# Reshaping a nanobody against a bacterial CoA-binding protein

A phenylalanine sits in a glycine-rich loop of this bacterial CoA-binding protein, and the starting design, a 126-residue nanobody, settles around its ring. All structures and binding outcomes here are computed rather than measured.

Target sequence: MKMNPEAYGKIAVIGVSGDASKYGHRIFRELLNAGYPVNGVNPKGGFVLGRHIYKNLEDLEPRPDLVITVIPPEATEKIVEQCNKLGIKTIWMQPGSESPKAEKKALEYGIRAVTACFMVKEGLW

Starting nanobody: EVQLVESGGGLVQAGDSLRLSCTASGRTINDVLVAWFRQAPGKEREFVSVINHAADDMDYADSVRGRFSISADSAKNTVYLQMNSLKPEDTAVYYCAVALNIDYVLPGDLSDFDHWGQGTQVTVSS

That phenylalanine is the target's F47, within a stretch running from K44 to H52. Numbering is sequential along each chain, with no antibody scheme. Every replacement is in the nanobody, whose binding loops are CDR1, CDR2 and CDR3, and each variant is built on and compared with the best design so far.

## 1. D59E and L106V

D59 in CDR2 rests against the target's F47 and H52, while L106 in CDR3 grazes target residues K44 to G46. Would these replacements be worth keeping?

No, predicted binding declines sharply, and no reliable pose emerges. Glutamate keeps the charge but may be too long beside the two rings, though L106V could also be responsible.

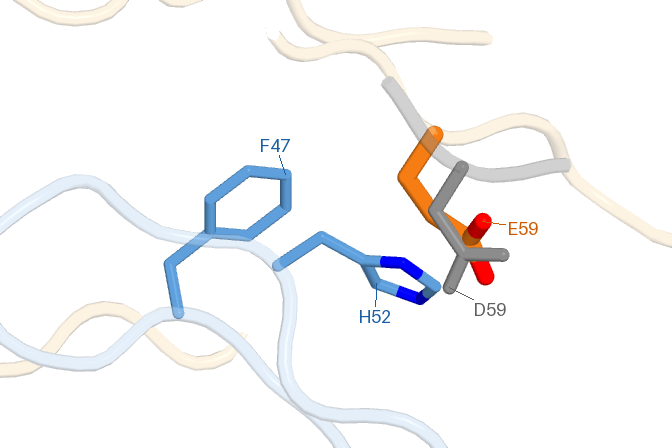
D59E beside target F47 and H52, with the old side chain gray, the new one orange and target residues blue. The close-ups each come from a single predicted structure, whose polar contacts are dashed; only those that persist from model to model count as bonds in the text.

## 2. V50P and V105I

V50 in CDR2 touches the target's F47, and V105 in CDR3 forms a backbone hydrogen bond with it. Does this variant gain or lose affinity?

It loses a great deal of predicted affinity and cannot be placed with confidence. Proline may distort the strand carrying position 50, or isoleucine may crowd the ring.

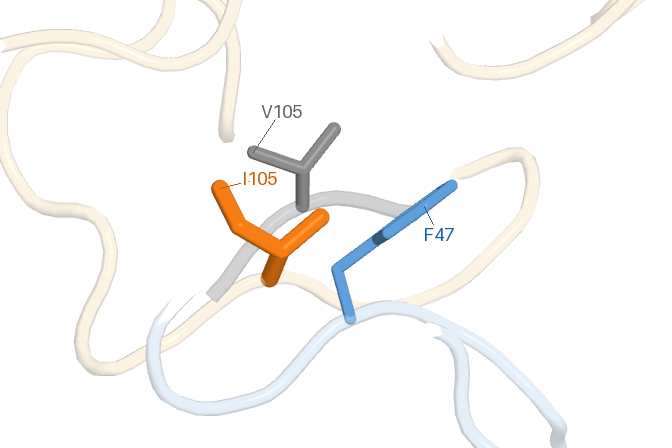
V105I beside target F47.

## 3. D57M and P107S

D57 in CDR2 lies against the target's R51 and H52, forming a salt bridge with the first and a hydrogen bond to the backbone of the second. P107 in CDR3 brushes target G46. Does this pair weaken or strengthen binding?

It greatly weakens predicted binding, leaving the pose uncertain. Methionine cannot reproduce aspartate's polar bonds, and losing proline may loosen CDR3.

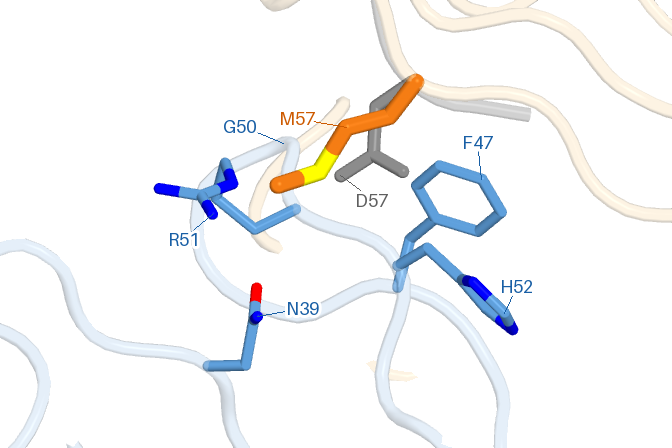
D57M, laid onto the earlier design's pose, near target F47, R51 and H52.

## 4. V50I and D57L

V50 meets the target's F47, and D57 bonds with its R51 and H52. Where does this variant stand against the best design so far?

Far behind in predicted binding, with no dependable pose. Leucine offers no side-chain hydrogen bond, and even isoleucine's small extra bulk may be unwelcome beside F47.

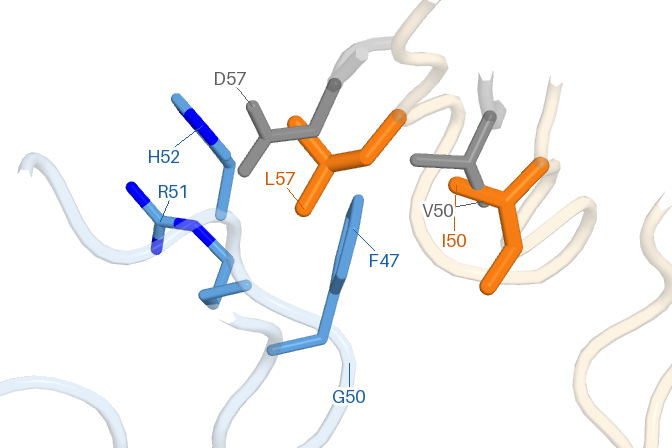
D57L and V50I near target F47, R51 and H52.

## 5. D59T and L106Q

D59 leans on the target's F47 and H52, and L106 skims its K44 to G46. Should we worry about replacing them?

No, predicted binding stays about level, so the starting design remains the best so far. T59 touches H52 but no longer F47, while Q106 hydrogen-bonds to the backbone of K44 and G45. A loss and a gain may cancel, or both may matter little.

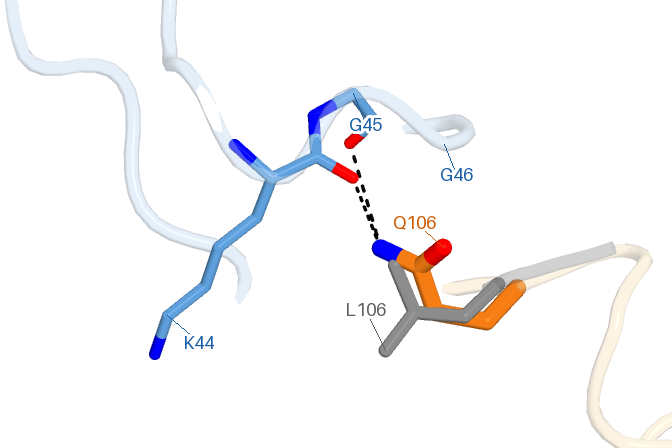
L106Q beside target K44, G45 and G46.

## 6. D57S and L100V

D57 holds the salt bridge to target R51 and the bond to the H52 backbone. L100 in CDR3 has no lasting target contact. Are these replacements worth adopting?

Yes, predicted binding improves, and both are carried forward. S57 gives up the salt bridge but keeps the hydrogen bond, suggesting that a small polar group suffices. V100 also makes no steady contact, though it could contribute by shaping the loop.

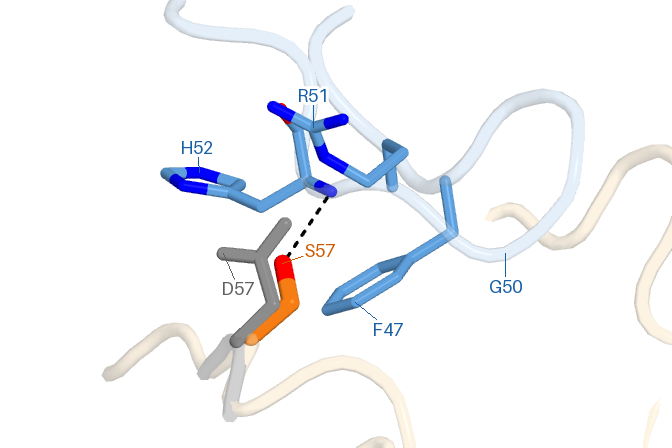
D57S near target R51 and H52.

## 7. S57D and L106N

S57 hydrogen-bonds to the target's H52 backbone, and L106 lightly touches its K44 to G46. Is affinity gained or lost?

Predicted affinity is lost. D57 restores the salt bridge with R51, while N106 makes no steady contact. Elsewhere, the nanobody's I102 gains a backbone bond with target L49, and its M58 loses one to H52. Serine may suit position 57 better, but L106N clouds the comparison.

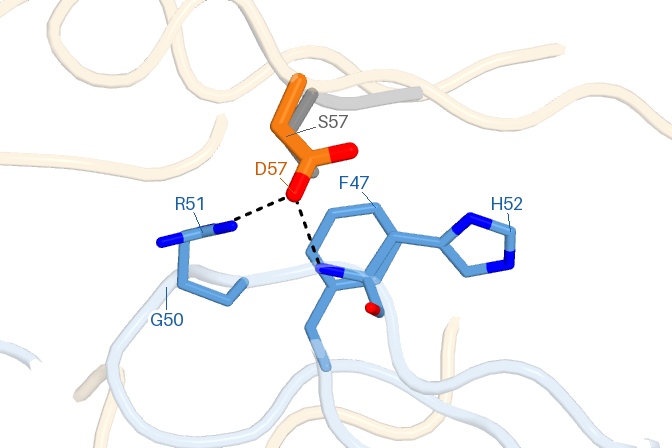
S57D near target R51 and H52.

## 8. D59L and P107W

D59 touches target F47 and H52 and now also hydrogen-bonds to H52. P107 grazes target G46 and F47. Do these replacements strengthen or weaken binding?

They weaken it severely in the prediction, and no convincing pose remains. Leucine cannot supply that hydrogen bond, and tryptophan may be too large for proline's place.

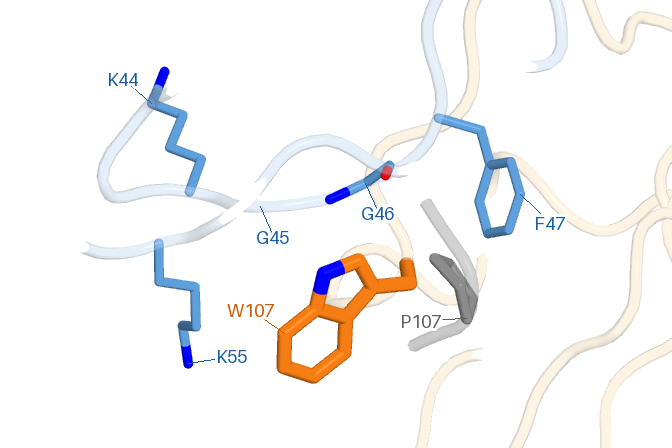
P107W near target G46 and F47.

## 9. D103S and Y104N

In CDR3, D103 pairs its backbone with the target's L49, and Y104 lies against its G18 and V48. Where does this variant stand?

Behind the best design so far in predicted binding. S103 preserves the backbone bond, but N104 touches only G18. Losing the aromatic ring's contact with V48 is a plausible cause, although D103S may contribute.

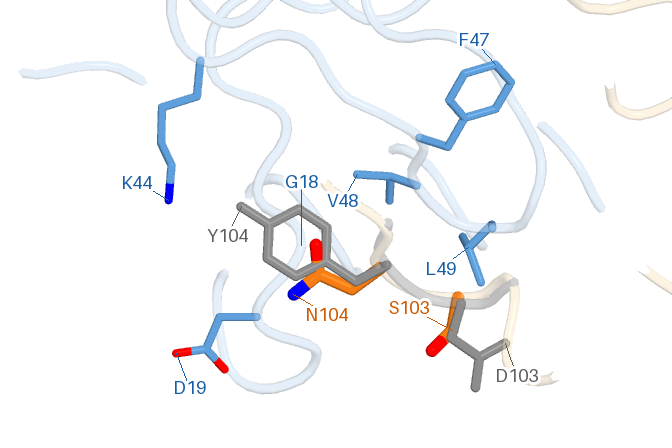
Y104N and D103S near target G18, V48 and L49.

## 10. V50K and D103N

V50 sits against the target's F47, and D103 shares a backbone bond with its L49. Is there reason to worry about this pair?

Yes, binding is predicted to worsen greatly, with no trustworthy pose. A long, charged lysine in a hydrophobic contact seems the likelier cause, since asparagine is close to aspartate in size.

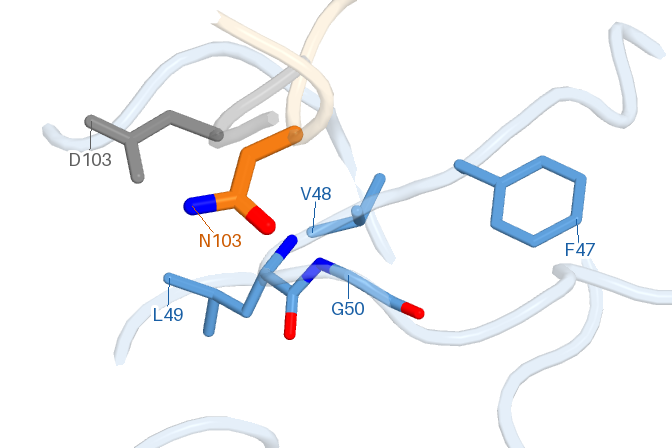
D103N, laid onto the earlier design's pose, near target V48, L49 and G50.

## 11. A55Q and D103Q

A55 in CDR2 just reaches the target's G50 and R51, while D103 bonds to its L49 through the backbone. Would these replacements be worth keeping?

Yes, predicted binding improves greatly, and both join the best design so far. Q55 rests against G50 and R51. Q103 keeps the L49 bond, touches target A20 and hydrogen-bonds to the backbone of target G18. Glutamine's reach probably helps, though neither replacement is tried alone.

Nearby, the nanobody's I102 shifts its backbone bond from G50 to L49 and packs against L49. Its N52 trades a hydrogen bond to G50 for packing, and its M58 loses the bond to H52.

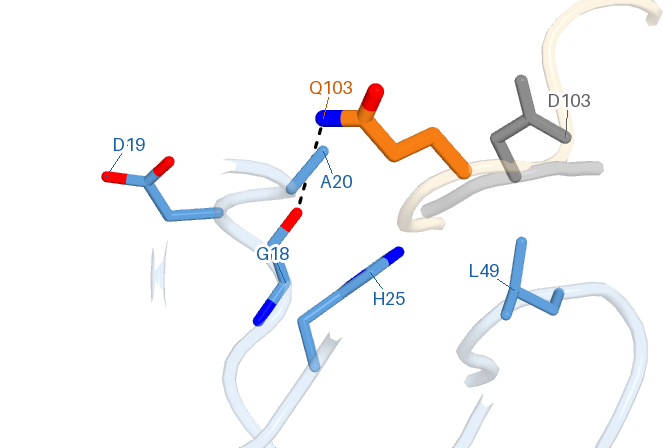
D103Q near target G18, A20 and L49.

## 12. Y104S and P107Y

Y104 covers the target's G18 and V48, and P107 now rests on its F47. Does this variant gain or lose affinity?

It loses much of its predicted affinity, and its placement is unreliable. Serine is probably too small to stand in for tyrosine, while tyrosine at 107 may crowd F47.

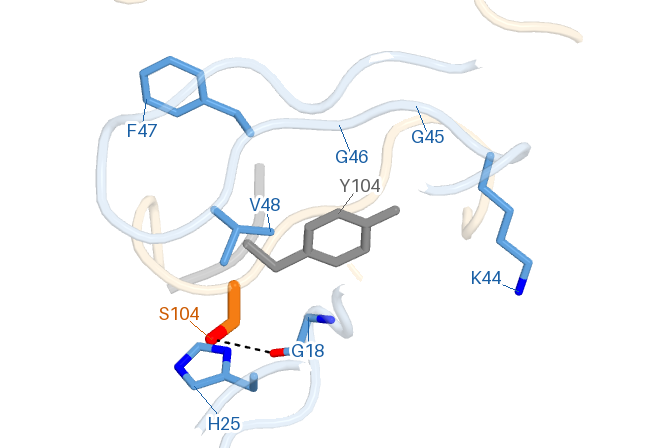
Y104S near target G18 and V48.

## 13. L33K and V105F

L33 in CDR1 touches the target's F47, and V105 bonds with that residue's backbone. Is binding weakened or strengthened?

Predicted binding is much weakened, and no clear pose is found. Lysine brings charge to a hydrophobic contact, and phenylalanine's bulk may disrupt the backbone pairing.

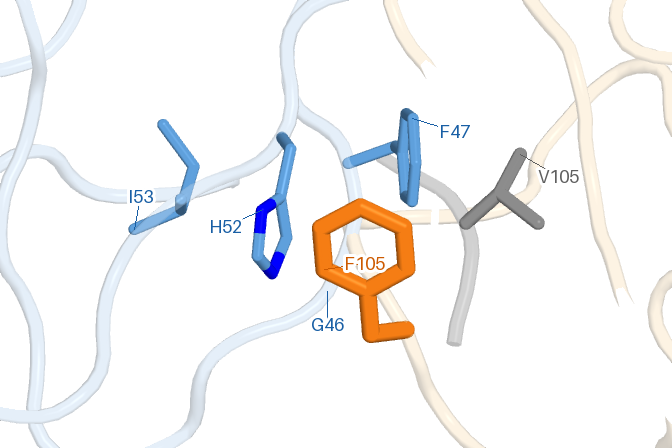
V105F, laid onto the earlier design's pose, near target G46, F47 and H52.

## 14. L33I and V50F

L33 and V50 both press against the target's F47. Where does replacing them leave the design?

Far behind in predicted binding, without a credible pose. Both positions stay hydrophobic, so shape probably matters: isoleucine branches differently from leucine, and phenylalanine is much larger than valine.

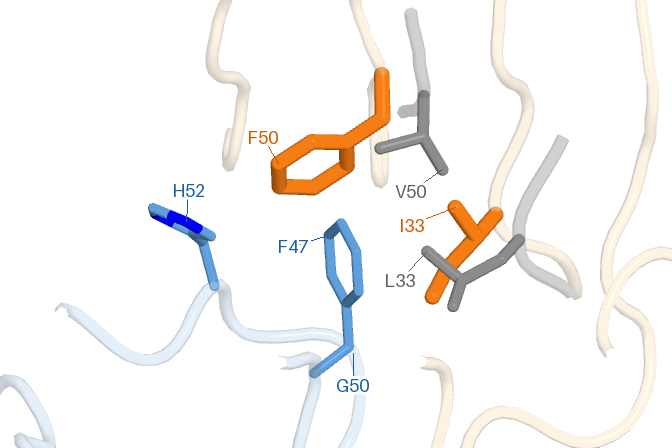
V50F and L33I near target F47.

## 15. S57A and I102T

S57 touches the target's R51 and bonds to its H52 backbone. I102 in CDR3 lies against target L49 and G50, pairing backbones with L49. Should these replacements worry us?

Yes, binding is predicted to fall steeply, and the pose becomes uncertain. Alanine lacks serine's hydrogen-bonding hydroxyl, and threonine offers less hydrophobic surface than isoleucine. Either loss could explain the result.

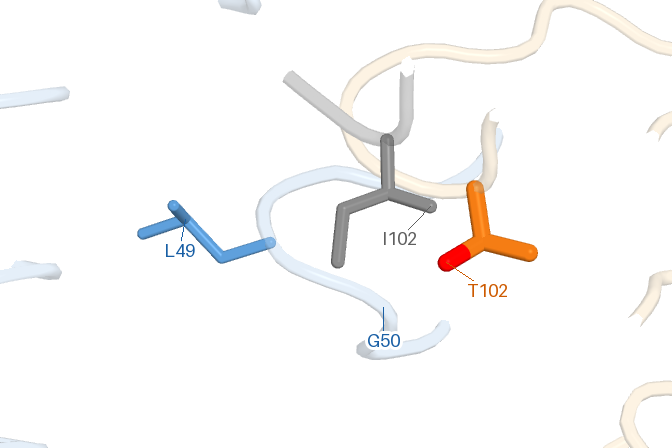
I102T beside target L49 and G50.

## What the target favors

The best design overall is variant 11, carrying A55Q, D57S, L100V and D103Q. It is predicted to bind far better than the start, with a confidently modelled interface.

Final nanobody: EVQLVESGGGLVQAGDSLRLSCTASGRTINDVLVAWFRQAPGKEREFVSVINHAQDSMDYADSVRGRFSISADSAKNTVYLQMNSLKPEDTAVYYCAVAVNIQYVLPGDLSDFDHWGQGTQVTVSS

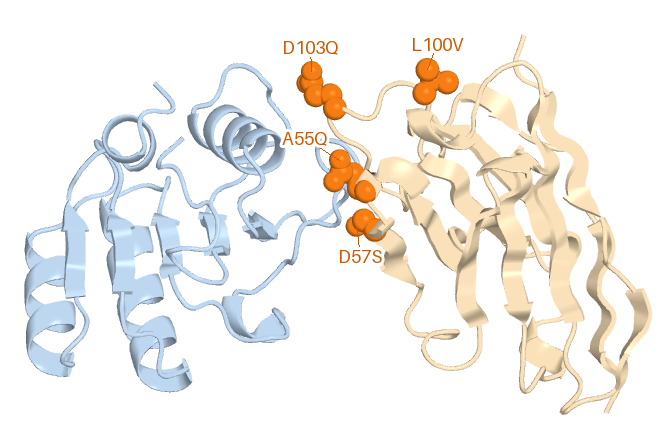
The final complex, with the target pale blue, the nanobody pale orange and side chains that differ from the start as orange spheres.

Because replacements come in pairs, preferences at single positions are inferences. The predictions favor a close fit around the target's F47, supplied by the nanobody's L33, V50 and P107, with short, polar D59 alongside. CDR3 pairs its backbone with target F47 and L49 through V105, Q103 and I102, while hydrophobic I102 and aromatic Y104 cover target L49 and V48.

At the edges, the predictions favor neutral polar side chains: glutamine at 55 against target G50 and R51, glutamine at 103 reaching target G18 and A20, and serine at 57 bonding to the target's H52 backbone. A salt bridge to R51 appears unnecessary. They disfavor added bulk, lysine or altered shape around F47, nonpolar residues at 57 and 59, and small side chains at 104.